Fitting a nanobody to a Williamsia anti-anti-sigma factor

This site on the anti-anti-sigma factor from Williamsia poses a mixed chemical problem. A strand offers backbone groups for hydrogen bonding, while the helix beside it mingles small nonpolar side chains with charged ones that are costly to bury without a partner. Every structure here, and every gain, loss or tie, is computed rather than measured.

Target sequence: MTSDLLPTNADSRQTASFHPAKWAFSVSVDAVTDRHALVRVHGDVDMLTSPRLLACINDAIVGYSEVTVDLSDVNFFSCAAAEIILAAYTRRPEGFRILAPSRAARRVLDLFENDRLFYDIGLESRP

Starting nanobody: QVQLQESGGGLVQAGGSLRLSCAASERLSSDSAVGWFRQGPGKEREFAAAITLRDDILYYADSVKGRFTISRDNDKNTVYLQMNSLKPDDTAVYYCAAILKYIPGRAMRPETYNYWGQGTQVTVSS

Numbering runs sequentially along each chain, not by an antibody scheme. At the start, binder L58 and Y60 pair with the target strand at V29 and A31, while the CDR2 and CDR3 loops meet the target helix around A55 and D59. Each trial alters the binder and is compared with the current lead, initially the starting nanobody.

Binder I57, in CDR2, rests against target A55, C56 and D59. Should I expect I57→Y to boost binding? No, expect a steep decline. No reliable pose emerges, but the ring may be too bulky for this spot on the helix.

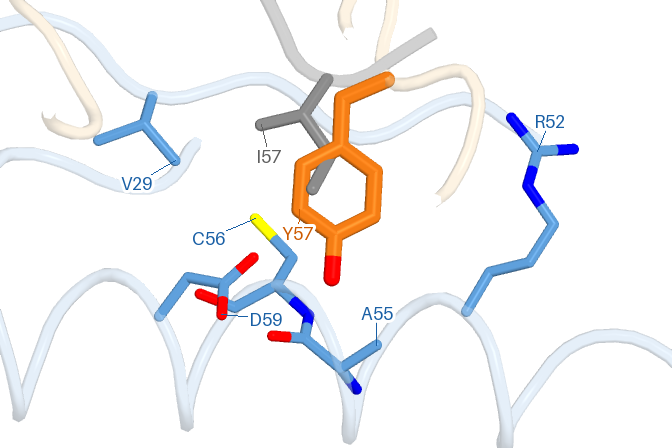
I57→Y with target A55, C56 and D59; close-ups show the old side chain in gray, the new in orange and target residues in blue. Here and below, any dashes link polar atoms that lie close in one sampled model; the text goes by what most predictions agree on, which may be fewer bonds.

Binder Y102, in CDR3, touches and hydrogen-bonds to target D59. Where does Y102→G stand against the current lead? Far behind in predicted binding. The pose is uncertain, and losing both ring and hydroxyl probably deprives the aspartate of a partner.

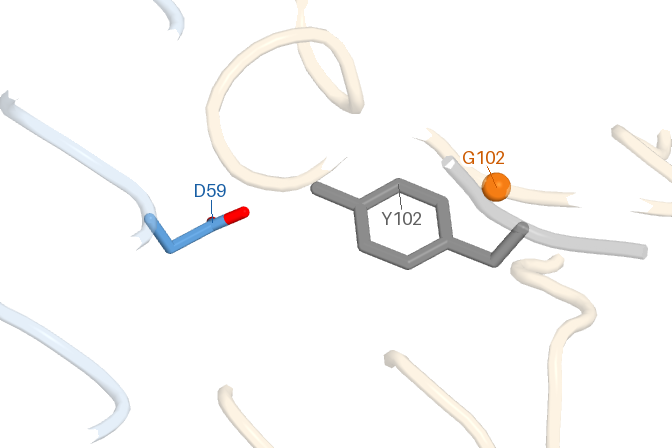
Y102→G with target D59.

Binder P104, in CDR3, lies against target D59 and V62. Does P104→V enhance binding? No, it reduces modelled binding. Valine keeps both contacts, but binder I57 loses touch with target D59. Proline's rigidity may help shape the loop.

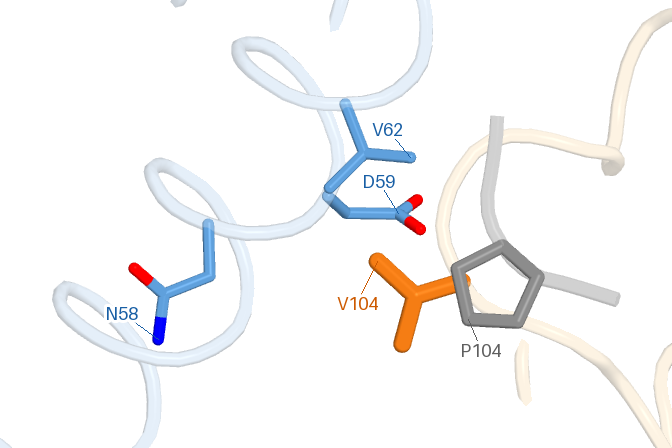
P104→V with target N58, D59 and V62.

Binder D56, in CDR2, grazes target L6 and R52, while the backbone of binder G105, in CDR3, hydrogen-bonds to target D59. How should D56→I + G105→R be classed? As strongly affinity-reducing in the prediction. There is no dependable pose, and neither change can be blamed alone.

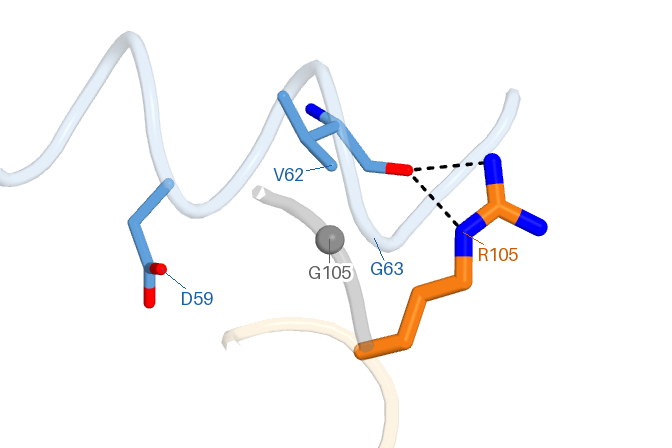
G105→R with target D59, V62 and G63.

Binder D55, in CDR2, touches target A55. Is the D55→Y variant a stronger binder? Yes, it is predicted to be stronger, and it becomes the current lead. Tyrosine spreads over target P51, R52 and A55, and its backbone hydrogen-bonds to R52. The pose shifts, with binder L58 gaining a backbone bond to target V27 and binder I57 leaving target D59. A broad ring probably covers this part of the helix better than a short carboxylate.

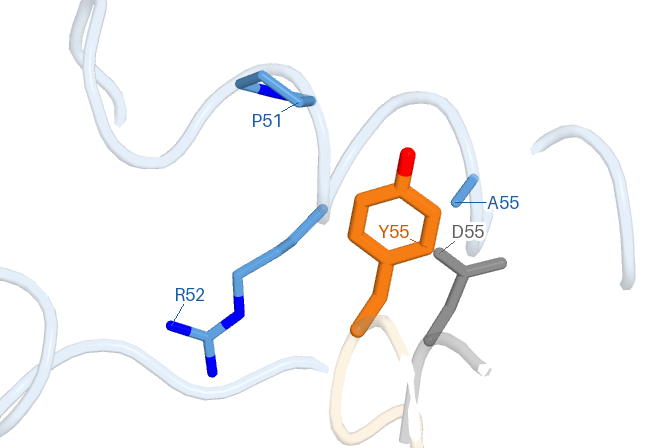
D55→Y with target P51, R52 and A55.

Binder G105 now only brushes target D59, V62 and G63. Would I be glad or sorry to order G105→I? Probably sorry, as predicted binding worsens. Isoleucine contacts target G63 and the pose moves, suggesting that a side chain is hard to accommodate here.

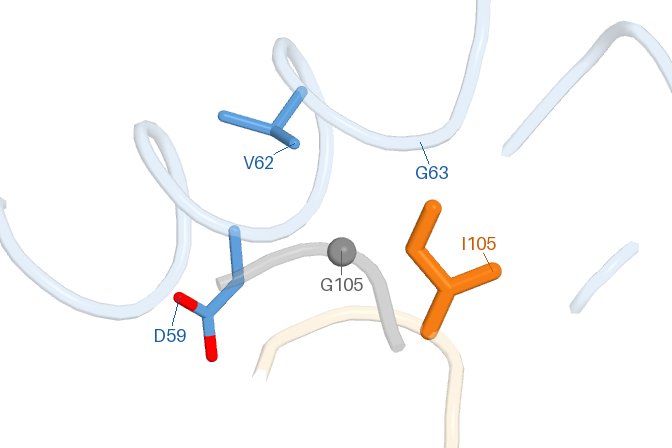
G105→I with target D59, V62 and G63.

Binder Y55 covers target P51, R52 and A55. Should I expect a boost from Y55→W? No, expect about the same binding, so tyrosine stays. Tryptophan keeps those contacts and the backbone bond to R52. Binder I57 and M108 gain contact with target D59 and Y64 respectively, while the bond to target V27 goes. Either ring seems sufficient.

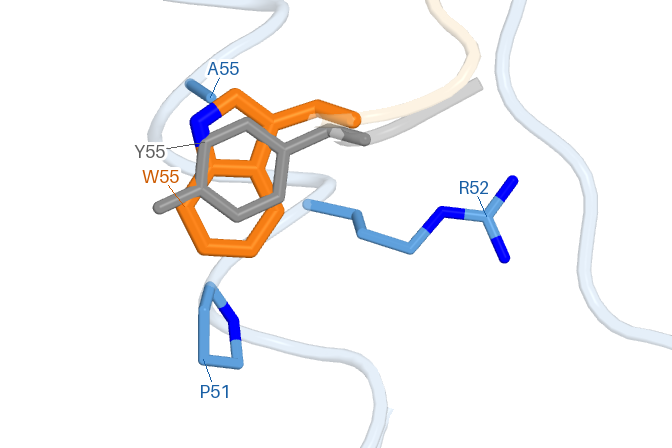
Y55→W with target P51, R52 and A55.

Binder I57 sits on target A55 and C56. Where does I57→L place relative to the current lead? Far behind, by prediction. Leucine touches the same residues, but the pose shifts. Binder Y55 loses target P51 and the bond to target V27 breaks, although binder M108 reaches target Y64. The fit apparently depends on isoleucine's particular shape.

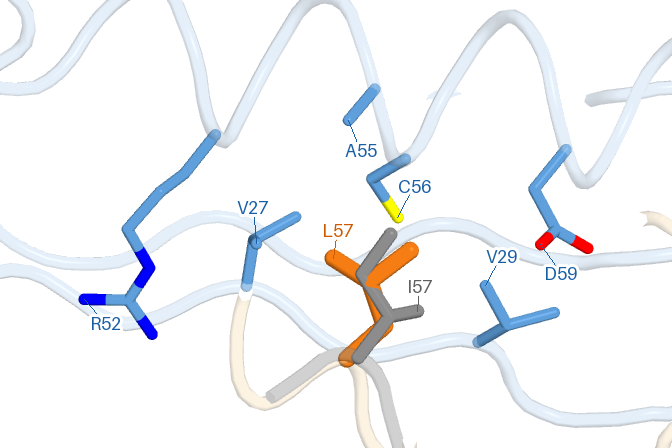
I57→L with target V27, A55, C56 and D59.

Binder Y55 lies across target P51, R52 and A55, and binder Y102 hydrogen-bonds to target D59. Does Y55→R + Y102→D enhance binding? No, computed binding falls sharply, with no trustworthy pose. Each change puts a charge near a like charge on the target, so repulsion is plausible, but their effects cannot be separated.

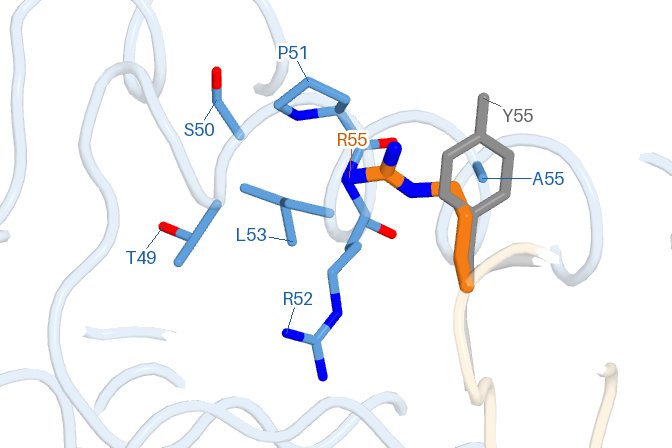
Y55→R, laid onto the earlier design's pose, with target P51, R52 and A55.

Binder L58, in CDR2, pairs with the backbone of target V27 and V29 and touches S28, while binder G105 skims target D59, V62 and G63. Which category fits L58→R + G105→Y? Predicted to be affinity-reducing, by a wide margin. No pose is firm enough to show why, and either change could be responsible.

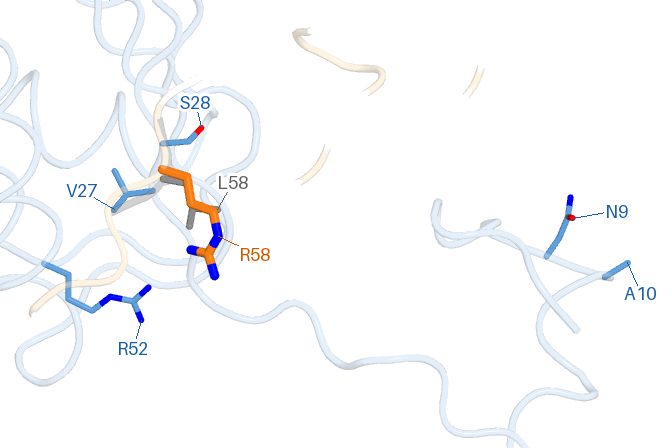
L58→R with target V27, S28 and R52.

Binder D56 makes only glancing contact with target V27 and R52. Does D56→E give a stronger binder? Yes, stronger as modelled, and the change is carried forward. Glutamate forms a salt bridge with target R52, and binder I57 regains target D59. The extra methylene probably gives the polar end a more suitable reach.

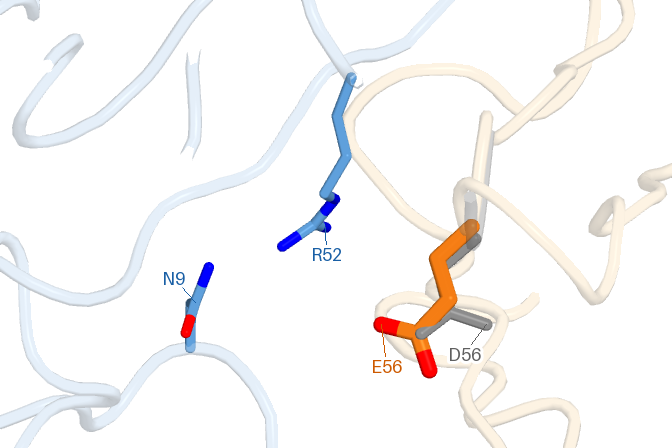
D56→E with target N9 and R52.

Binder M108, in CDR3, leans on target A31. Would I welcome or regret ordering M108→Y? Probably regret it, since expected binding drops. Tyrosine still touches target A31 and adds hydrogen bonds to the backbone of V29 and A31, so the contacts do not explain the loss.

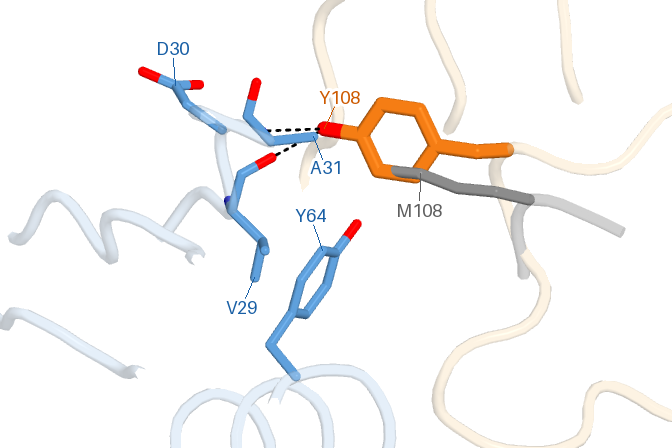
M108→Y with target V29, D30, A31 and Y64.

Binder Y102 still touches and hydrogen-bonds to target D59. Should I expect Y102→S to strengthen binding? No, expect a decline. Serine makes no lasting contact, probably because its hydroxyl cannot reach as far. Binder I57 and K65 also lose target D59 and D30 respectively, and binder Y60 loses its backbone bond to target V29.

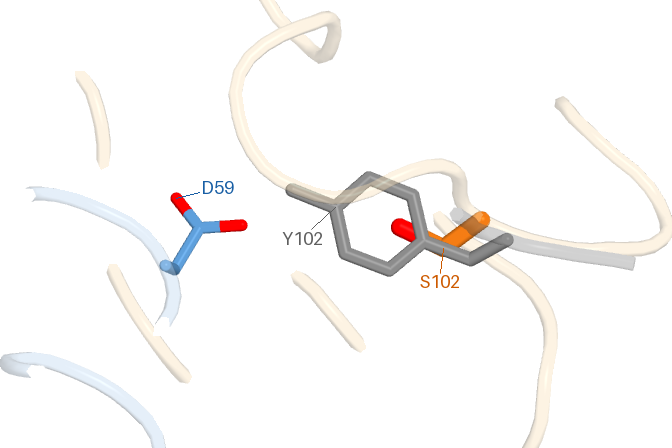
Y102→S with target D59.

Binder Y59, in CDR2, touches target V29 and hydrogen-bonds to target D59, while binder T112, in CDR3, has no persistent target contact. Where does Y59→H + T112→V stand? Ahead in predicted binding, so both changes join the current lead. Histidine keeps tyrosine's contacts and also nestles against target D59, while valine makes no steady contact. Binder M108 trades target A31 for Y64, and binder I57 leaves target D59. The smaller ring may fit better between strand and helix, but neither change is tested alone.

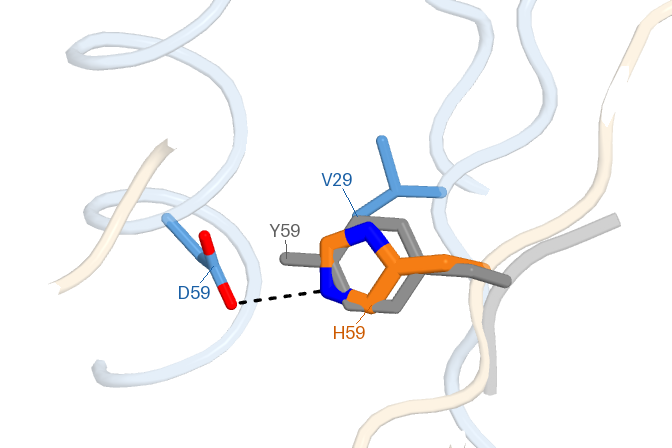
Y59→H with target V29 and D59.

Binder Y55 continues to cover target P51, R52 and A55. Does Y55→F enhance binding? No, modelled binding is essentially unaltered, and tyrosine remains. Phenylalanine preserves those contacts and the backbone bond to R52, suggesting that the ring matters more than the hydroxyl.

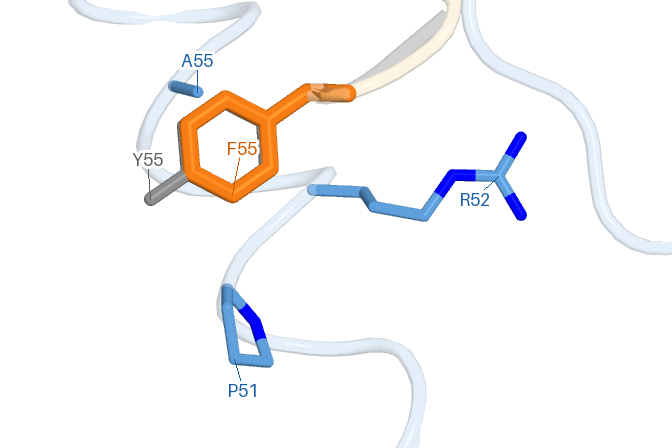
Y55→F with target P51, R52 and A55.

Binder N114, in CDR3, has no stable contact with the target. How is N114→D categorised? As affinity-neutral in the prediction, and it is not kept. Aspartate also stays clear of the target, which probably explains the tie.

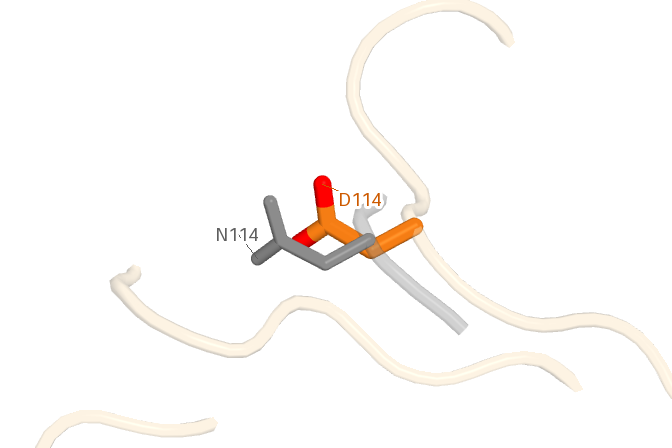
N114→D, with no target residue close enough to draw.

Binder E56 forms a salt bridge with target R52. Is the E56→Q variant stronger? No, it is predicted to bind about as well, and glutamate stays. Glutamine only grazes target V27 and R52. The salt bridge thus appears dispensable, and glutamate's advantage over aspartate may owe more to length than to charge.

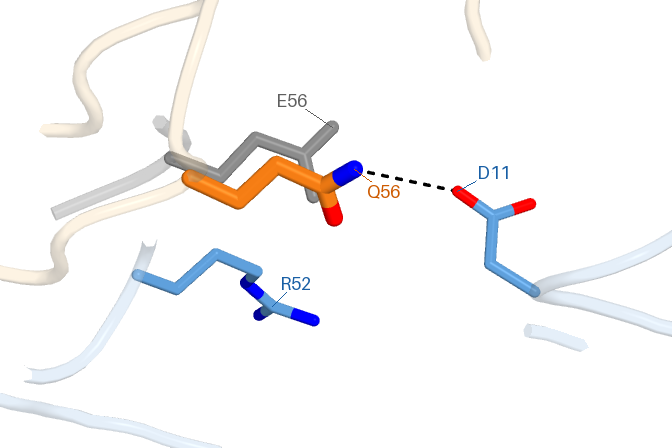
E56→Q with target D11 and R52.

In the current lead, the backbone of binder G105 hydrogen-bonds to target D59. Would I be glad or sorry to order G105→D? Probably sorry, because computed binding gets far worse. Aspartate keeps the bond and touches target V62 and G63, while binder M108 swaps target Y64 for A31. The loop may need glycine's small size or backbone freedom, and repulsion from target D59 could add to the cost.

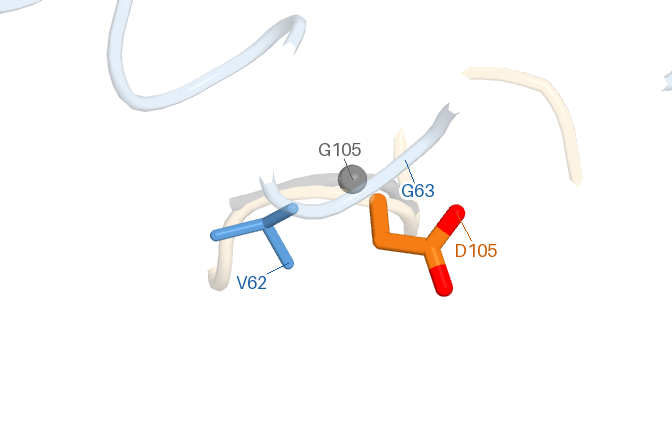
G105→D, with the old binder laid onto the new pose, beside target V62 and G63.

The best design overall carries D55→Y + D56→E + Y59→H + T112→V. It is predicted to bind far better than the start, and its interface is modelled with confidence.

Final sequence: QVQLQESGGGLVQAGGSLRLSCAASERLSSDSAVGWFRQGPGKEREFAAAITLRYEILHYADSVKGRFTISRDNDKNTVYLQMNSLKPDDTAVYYCAAILKYIPGRAMRPEVYNYWGQGTQVTVSS

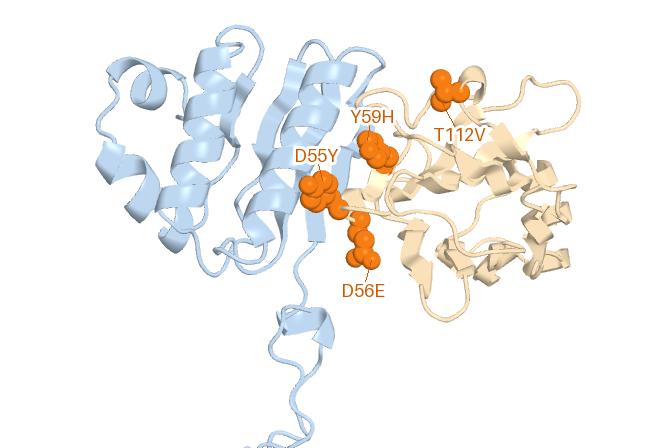
The whole final complex, with the target pale blue, the binder pale orange and side chains that differ from the start as orange spheres.

What does this target want from a binder? The predictions favor backbone pairing from binder L58 and Y60 to target V27, V29 and A31, together with a close fit to the helix. That fit calls for an aromatic ring at binder position 55 over target P51, R52 and A55, with tyrosine, phenylalanine and tryptophan about equal. Next along the binder, they favor glutamate or glutamine over aspartate at 56, and isoleucine at 57.

Around target D59, they favor hydrogen bonds from binder Y102, the G105 backbone and H59, whose benefit is seen only alongside V112. They argue against leucine or tyrosine at binder position 57, a small residue at 102, valine for P104, tyrosine for M108, and replacing G105, even when the replacement adds contacts.